Mutating a minibinder against a HicA family toxin

The target is a bacterial addiction module toxin of the HicA family.

Target sequence: MTGSEFIHRMQRYAKAHDLACRVDHKRGKGSHVTLYLGTTLTIVRNPKDELKTGTLHAMLKQLGLTLTDL

Starting binder sequence: QVSAEEFFARNPVSPEMKEKLKASLRRMVREERESGASKESIKQIFDEMIEFYEEELEDLRKSEEDGPEIEAFYSMQLEAAREVKREFLAQ

Co-folded model of the target and the binder:
């Protein structure tokens, strides 16, 4: 799963659960994307790259989610 | 738009938050073991988590665009991951 695919799945999750969801791009530096979901956030480094398993777990923990929420 | 700094000012880190995260990490380990994951595979998950947190902390400290609240959030997560990794490997 790429970071972009993760973002799309979280947008679907937010819509299905009536949660606030916003994507923010940092200006002028790298390809980092901030994904806001509900009252928390995670950072998606290099959205075109495949996410390592541990990175995926870290991002889900920051959002208060688990693998089953994908 | 809500900035990351503003967002975390409303949700500051606490010792209770760290303990909840550690409990969640221990649950992750149990679920991975129940699914047949090897000790090495679970160690790699932690190593990748820790790398992610370390890289983000480095960027936050260099930029200073984000406030200390976000740095504290990532530092707490890094500490929790390291502590649970140590507990797991000592088994």
């Amino acid at each position: 799963m790429t970071g972009s695919e993760f973002i799309h799945r979280m947008q679907r999750y937010a819509k299905a659960h009536d949660l606030a969801c916003r994507v923010d791009h940092k200006r002028g530096k790298g390809s980092h994307v901030t994904l806001y979901l509900g009252t928390t956030l995670t950072i998606v480094r290099n959205p075109k790259d495949e996410l390592k398993t541990g990175t995926l777990h870290a991002m889900l923990k920051q959002l208060g989610l688990t693998l089953t929420d994908l | 738009q809500v900035s990351a700094e503003e967002f975390f000012a409303r949700n500051p880190v606490s010792p209770e938050m760290k303990e909840k995260l550690k409990a969640s990490l221990r649950r992750m380990v149990r679920e991975e073991r129940e699914s047949g994951a090897s000790k090495e595979s679970i160690k790699q998950i932690f190593d990748e988590m820790i790398e992610f947190y370390e890289e983000e902390l480095e960027d936050l400290r260099k930029s200073e665009e984000d406030g200390p609240e976000i740095e504290a959030f990532y530092s707490m997560q890094l500490e929790a991951a390291r502590e649970v990794k140590r507990e797991f490997l000592a088994q």

All structures and binding effects here were computed rather than measured, so they may be mistaken.

1. The first mutation was D59L, in helix 3 of the binder, where the aspartate formed a salt bridge with the target's R45. It was predicted to be harmless. The leucine gave up the charge pair and lay against target H32 instead. Binder E55 and E56 also paired with R45, which may have made this bridge expendable. The starting sequence remained the working design, the one each new variant was built on and compared with.

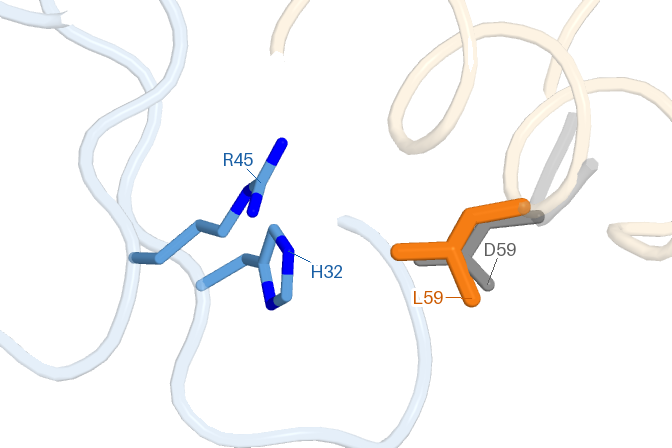
D59L beside target H32 and R45, with the old side chain gray, the new one orange and target residues blue. Only one of the repeated predictions is pictured each time, with dashes for its possible hydrogen bonds; the text goes by what most predictions agree on, which may be fewer bonds.

2. F73L replaced a helix 4 ring that rested on target Q62. Computed binding hardly moved. L73 found no lasting contact with the target, and the neighboring binder residue Y74 lost its hydrogen bond to Q62, so these interactions apparently contributed little here. The mutation was not kept.

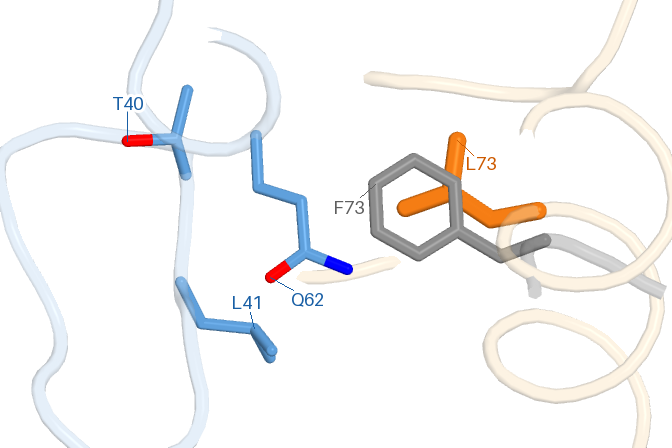
F73L with target T40, L41 and Q62.

3. Q77E, also in helix 4, put a negative charge on a side chain that touched target Q62 and hydrogen-bonded to it. Computed binding went up. E77 kept both interactions, while binder F73 and Y74 lost theirs with Q62, so the contacts do not explain the gain. An acid may simply have suited the surroundings, which include the target's positively charged K61. This variant became the working design.

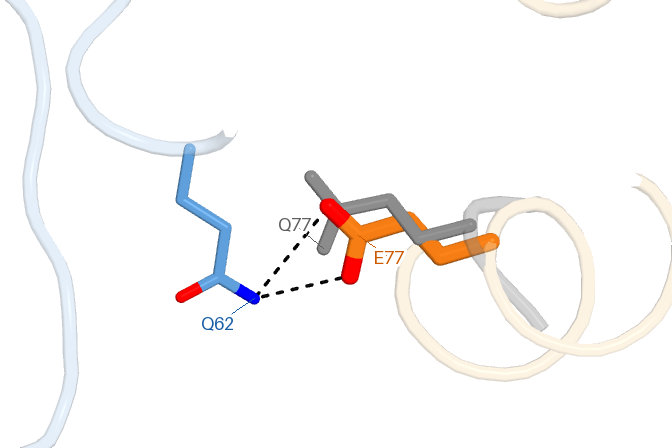
Q77E next to target Q62.

4. Three mutations came together: Q1N, F7L and S24D. The binder's N-terminal Q1 had leaned on target R22, F7 in helix 1 had covered target T39, T40 and L41, and S24 in helix 2 had hydrogen-bonded to target K61. Computed binding rose sharply. N1 stayed against R22, L7 settled on Y36 and T39, and D24 formed a salt bridge with K61. A better-fitting hydrophobic side chain and a new charge pair were both plausible contributors, but this variant could not separate them. All three were carried forward.

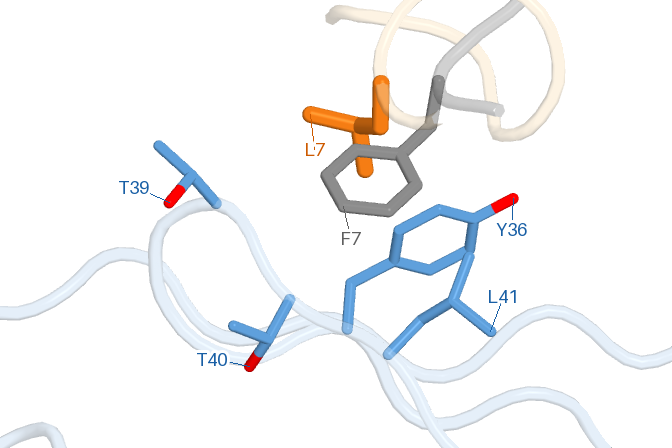
F7L among target Y36, T39, T40 and L41.

5. L7Y put an aromatic ring where the leucine sat on target Y36 and T39. This was predicted to be very harmful. The tyrosine touched only T39, having lost Y36. A rigid ring with a polar hydroxyl probably fitted this patch less well than a compact aliphatic side chain. The working design kept L7.

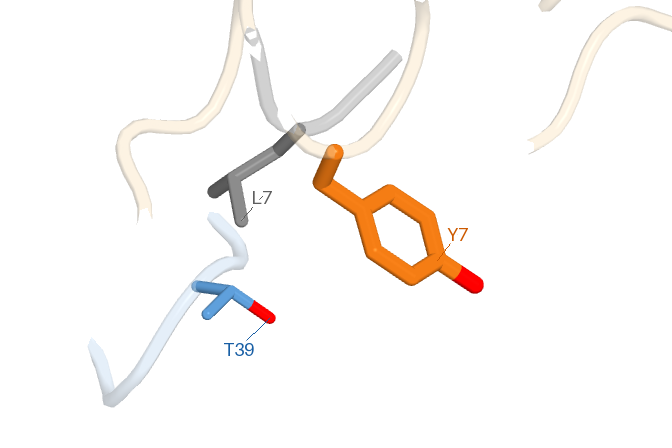
L7Y by target T39, with the old binder superimposed on the new pose.

6. The next variant combined L7M, D66S and I70T. L7 lay against target Y36 and T39, the binder's loop residue D66 formed a salt bridge with target R27, and I70 in helix 4 grazed the same arginine. Together they left computed binding about level. M7 stretched across Y36, T39, T40 and L41, while S66 and T70 had no stable partner. Flexible methionine seemed to be accommodated, although gains and losses could have canceled. None of the three was kept.

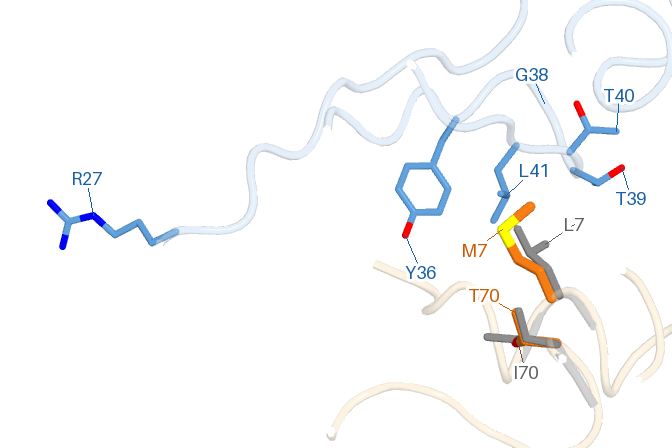
L7M and I70T with target R27, Y36, T39, T40 and L41.

7. D66R reversed the charge of the loop residue paired with target R27. The prediction was essentially unchanged. R66 made no persistent contact with the target, which suggested that the original salt bridge mattered little, as is common for exposed charge pairs on loops. D66 stayed.

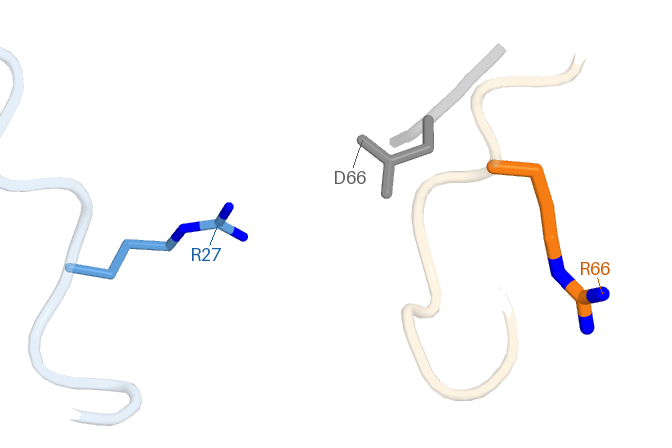
D66R near target R27.

8. N1Y placed a large aromatic residue at the binder's N-terminus, where asparagine touched target R22. Computed binding went down. The tyrosine still lay against R22, so the contacts offer no clear cause, though its bulk may have been awkward there. The working design retained N1.

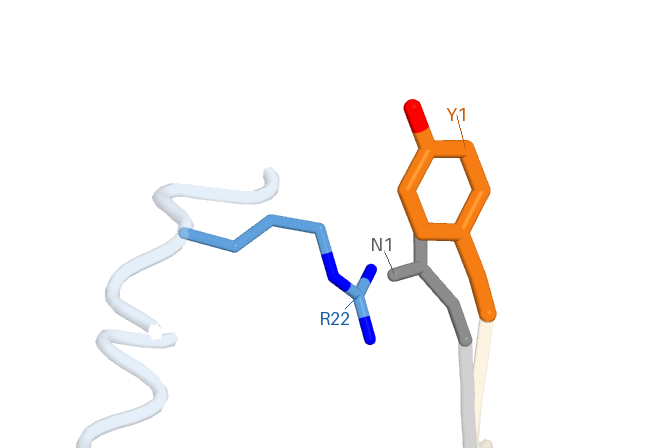
N1Y alongside target R22.

9. D24Y replaced the helix 2 aspartate that pressed against target K61 and paired with its charge. The swap was predicted to be harmless. Y24 kept the contact without the salt bridge, and binder E56 traded its bridge to target R45 for a hydrogen bond to target Q62. A ring against the lysine's hydrocarbon stem may have been a fair substitute, and the charge at position 24 did not look essential. The mutation was left behind.

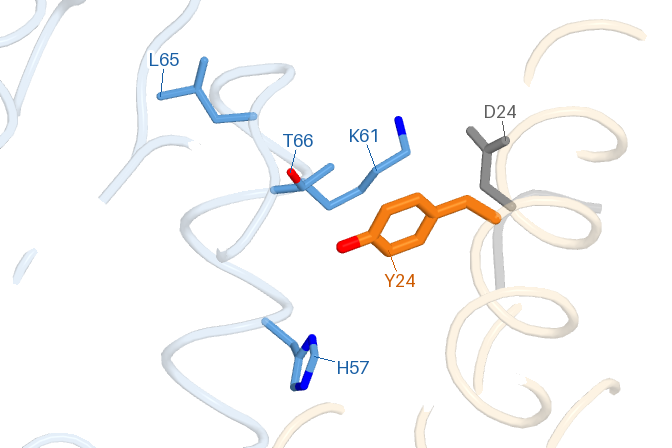
D24Y with target H57, K61, L65 and T66.

10. K62L changed a lysine in binder helix 3 that only brushed target K29. Computed binding stayed about the same. L62 had no regular contact with the target; elsewhere, binder M49 reached target K61 and binder E56 lost its salt bridge to target R45. The position was probably too peripheral for removing a positive charge to matter. The working design was unchanged.

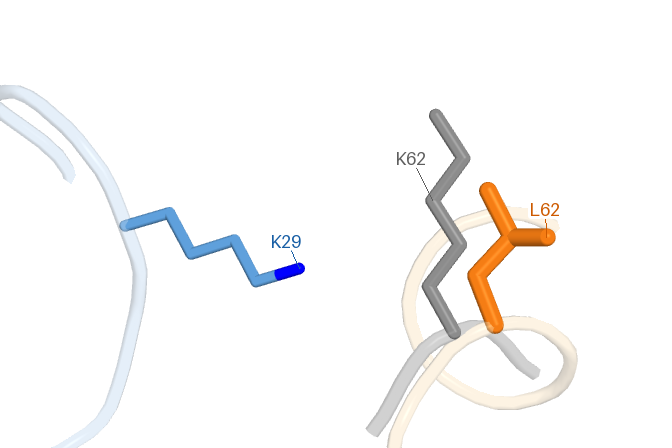
K62L near target K29.

11. F52T shrank a helix 3 residue whose ring was nestled against target R45, T55, A58 and M59. Computed binding fell steeply. The threonine managed only a hydrogen bond to T55. Binder E55 and E56 also lost their salt bridges to R45, and E56 came away from target I43. The ring likely filled a hydrophobic hollow and helped position R45 for its acidic partners, which a small polar side chain could not do. F52 was retained.

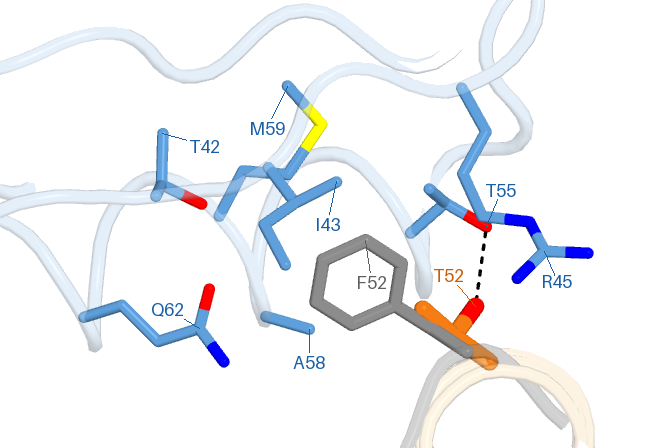
F52T amid target I43, R45, T55, A58 and M59.

12. N1S shortened the terminal residue resting on target R22. It was predicted to be neutral. Serine made only glancing contact with the arginine, so close side-chain packing there seemed unnecessary. N1 remained in the working design.

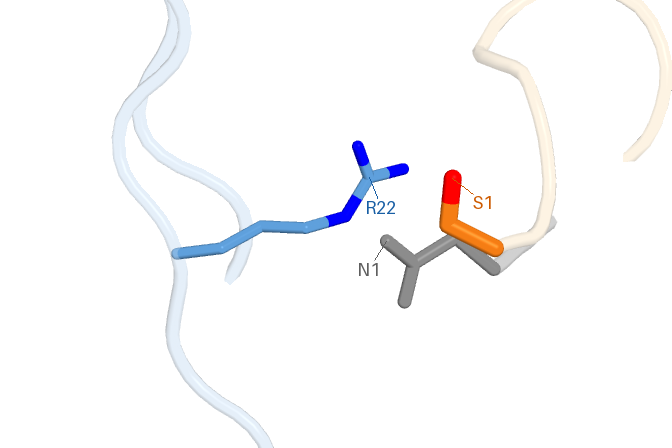
N1S beside target R22.

13. L21S, in helix 2, exchanged a leucine lying against target K61 for a small polar residue. The mutation was predicted to be helpful. S21 hydrogen-bonded to K61, and the binder's other contacts shifted: the A4 backbone bonded to target Y36, F73 and Y74 returned to target Q62, and E77 left Q62 and was now paired with K61. A hydroxyl may have suited the lysine's charged tip better than leucine did, though the wider rearrangement could also have contributed. This became the working design.

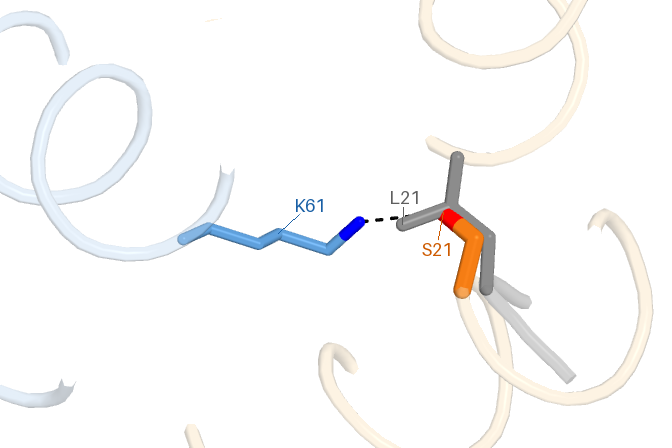
L21S next to target K61.

14. N1Q restored the original glutamine in place of the asparagine touching target R22. Computed binding showed no real change, even though Q1 kept the contact and added a hydrogen bond. Position 1 apparently accepted several polar residues, and Q1N was probably not the main source of the gain in variant 4. The working design still carried N1.

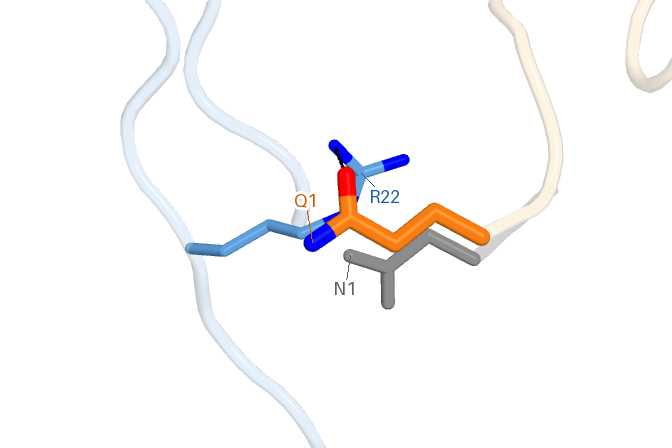
N1Q with target R22.

15. M28H, E32Q and F73H were made together. In helix 2, M28 lay on target H57 and E32 hydrogen-bonded to it, while F73 in helix 4 rested on target Q62. The combination was predicted to be harmful. H28 still touched H57, but Q32 and H73 held no consistent contact, and binder F52 slipped off target R45. Weaker support around H57 or the disturbance at F52 could have been responsible, and no single mutation could be blamed. The variant was dropped.

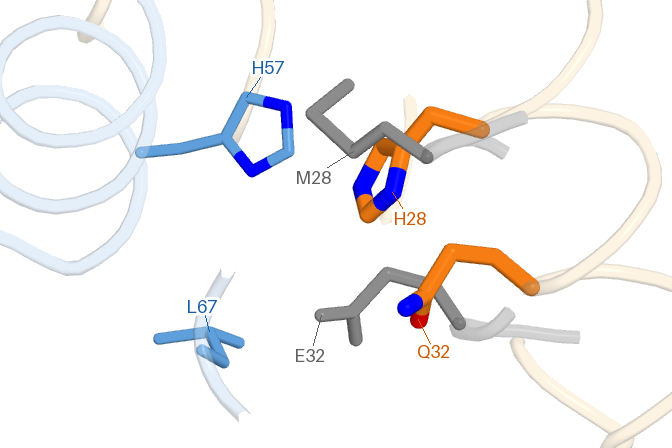
M28H and E32Q with target H57 and L67.

16. I45L, L60M and F73M each swapped one hydrophobic residue for another. In helix 3, I45 sat on target T53, G54 and H57, and L60 had no settled target contact; F73 touched target Q62. Down went computed binding. L45 lost G54, and binder E32 and M49 both lost H57. M60 only skimmed target R27 and I43, and M73 target L41 and Q62, while binder Y74 gained contact with I43. A looser fit around G54 and H57 was a plausible cause, though the mutations were not tested separately. None was adopted.

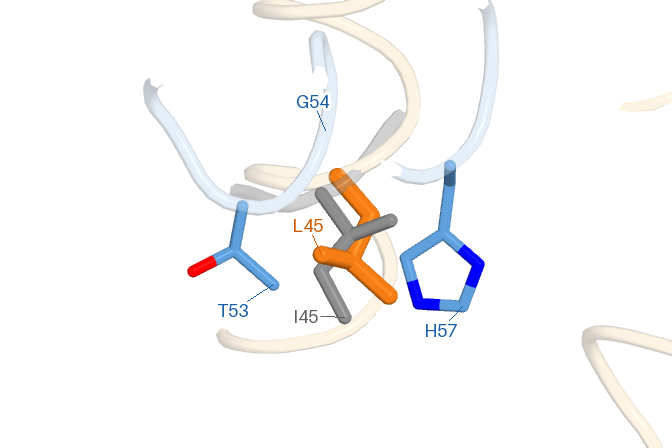
I45L against target T53, G54 and H57.

17. This variant carried A4V, M28F and E77K. A4 in helix 1 made a backbone hydrogen bond to target Y36, M28 leaned on target H57, and E77 formed a salt bridge with target K61. The set was predicted to be very harmful. No reliable bound arrangement emerged, so new contacts could not be read. Extra bulk at positions 4 and 28, or repulsion between binder K77 and target K61, were only possible explanations. All three were discarded.

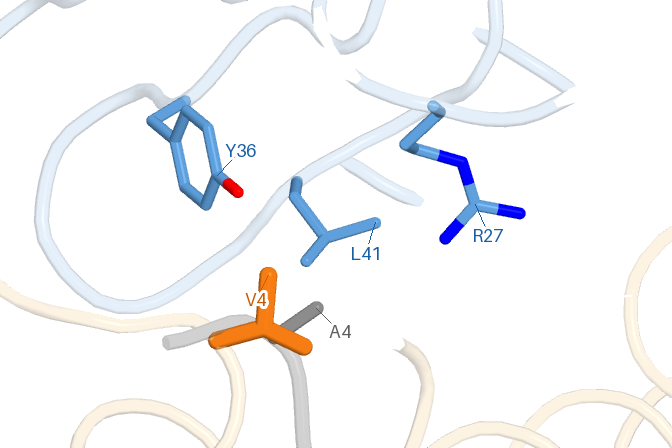
A4V with target R27, Y36 and L41.

The best design overall was variant 13, carrying Q1N, F7L, L21S, S24D and Q77E. Its computed binding was far above that of the starting design, and its interface was predicted with confidence.

Final binder sequence: NVSAEELFARNPVSPEMKEKSKADLRRMVREERESGASKESIKQIFDEMIEFYEEELEDLRKSEEDGPEIEAFYSMELEAAREVKREFLAQ

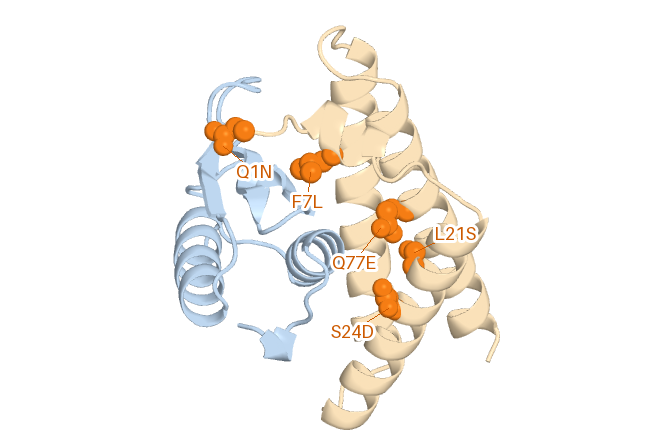
The final complex, with the target pale blue, the binder pale orange and side chains that differ from the start shown as orange spheres.

The predictions favored a binder that laid helix 3 along the target's T53 to M59 stretch. The clearest need was a large hydrophobic side chain at binder position 52, where phenylalanine met target R45, T55, A58 and M59. Binder I45 and M49 covered target G54 and H57, and M28 and E32 also supported H57, though the evidence for these came only from contacts and combined mutations. Acidic binder residues faced target R45 and K52, and individual bridges to R45 could be spared.

On the target's Y36 and T39, the predictions favored an aliphatic residue at binder position 7, leucine or possibly methionine. Around target K61 and Q62, they favored serine at binder position 21 and glutamate at 77. Binder positions 24, 59, 62, 66 and 73 each tolerated the single substitution tried, and position 1 accepted asparagine, serine or glutamine. The predictions argued against a small polar residue at 52, tyrosine at 7 or 1 and, less certainly, changes that disturb the fit around target H57.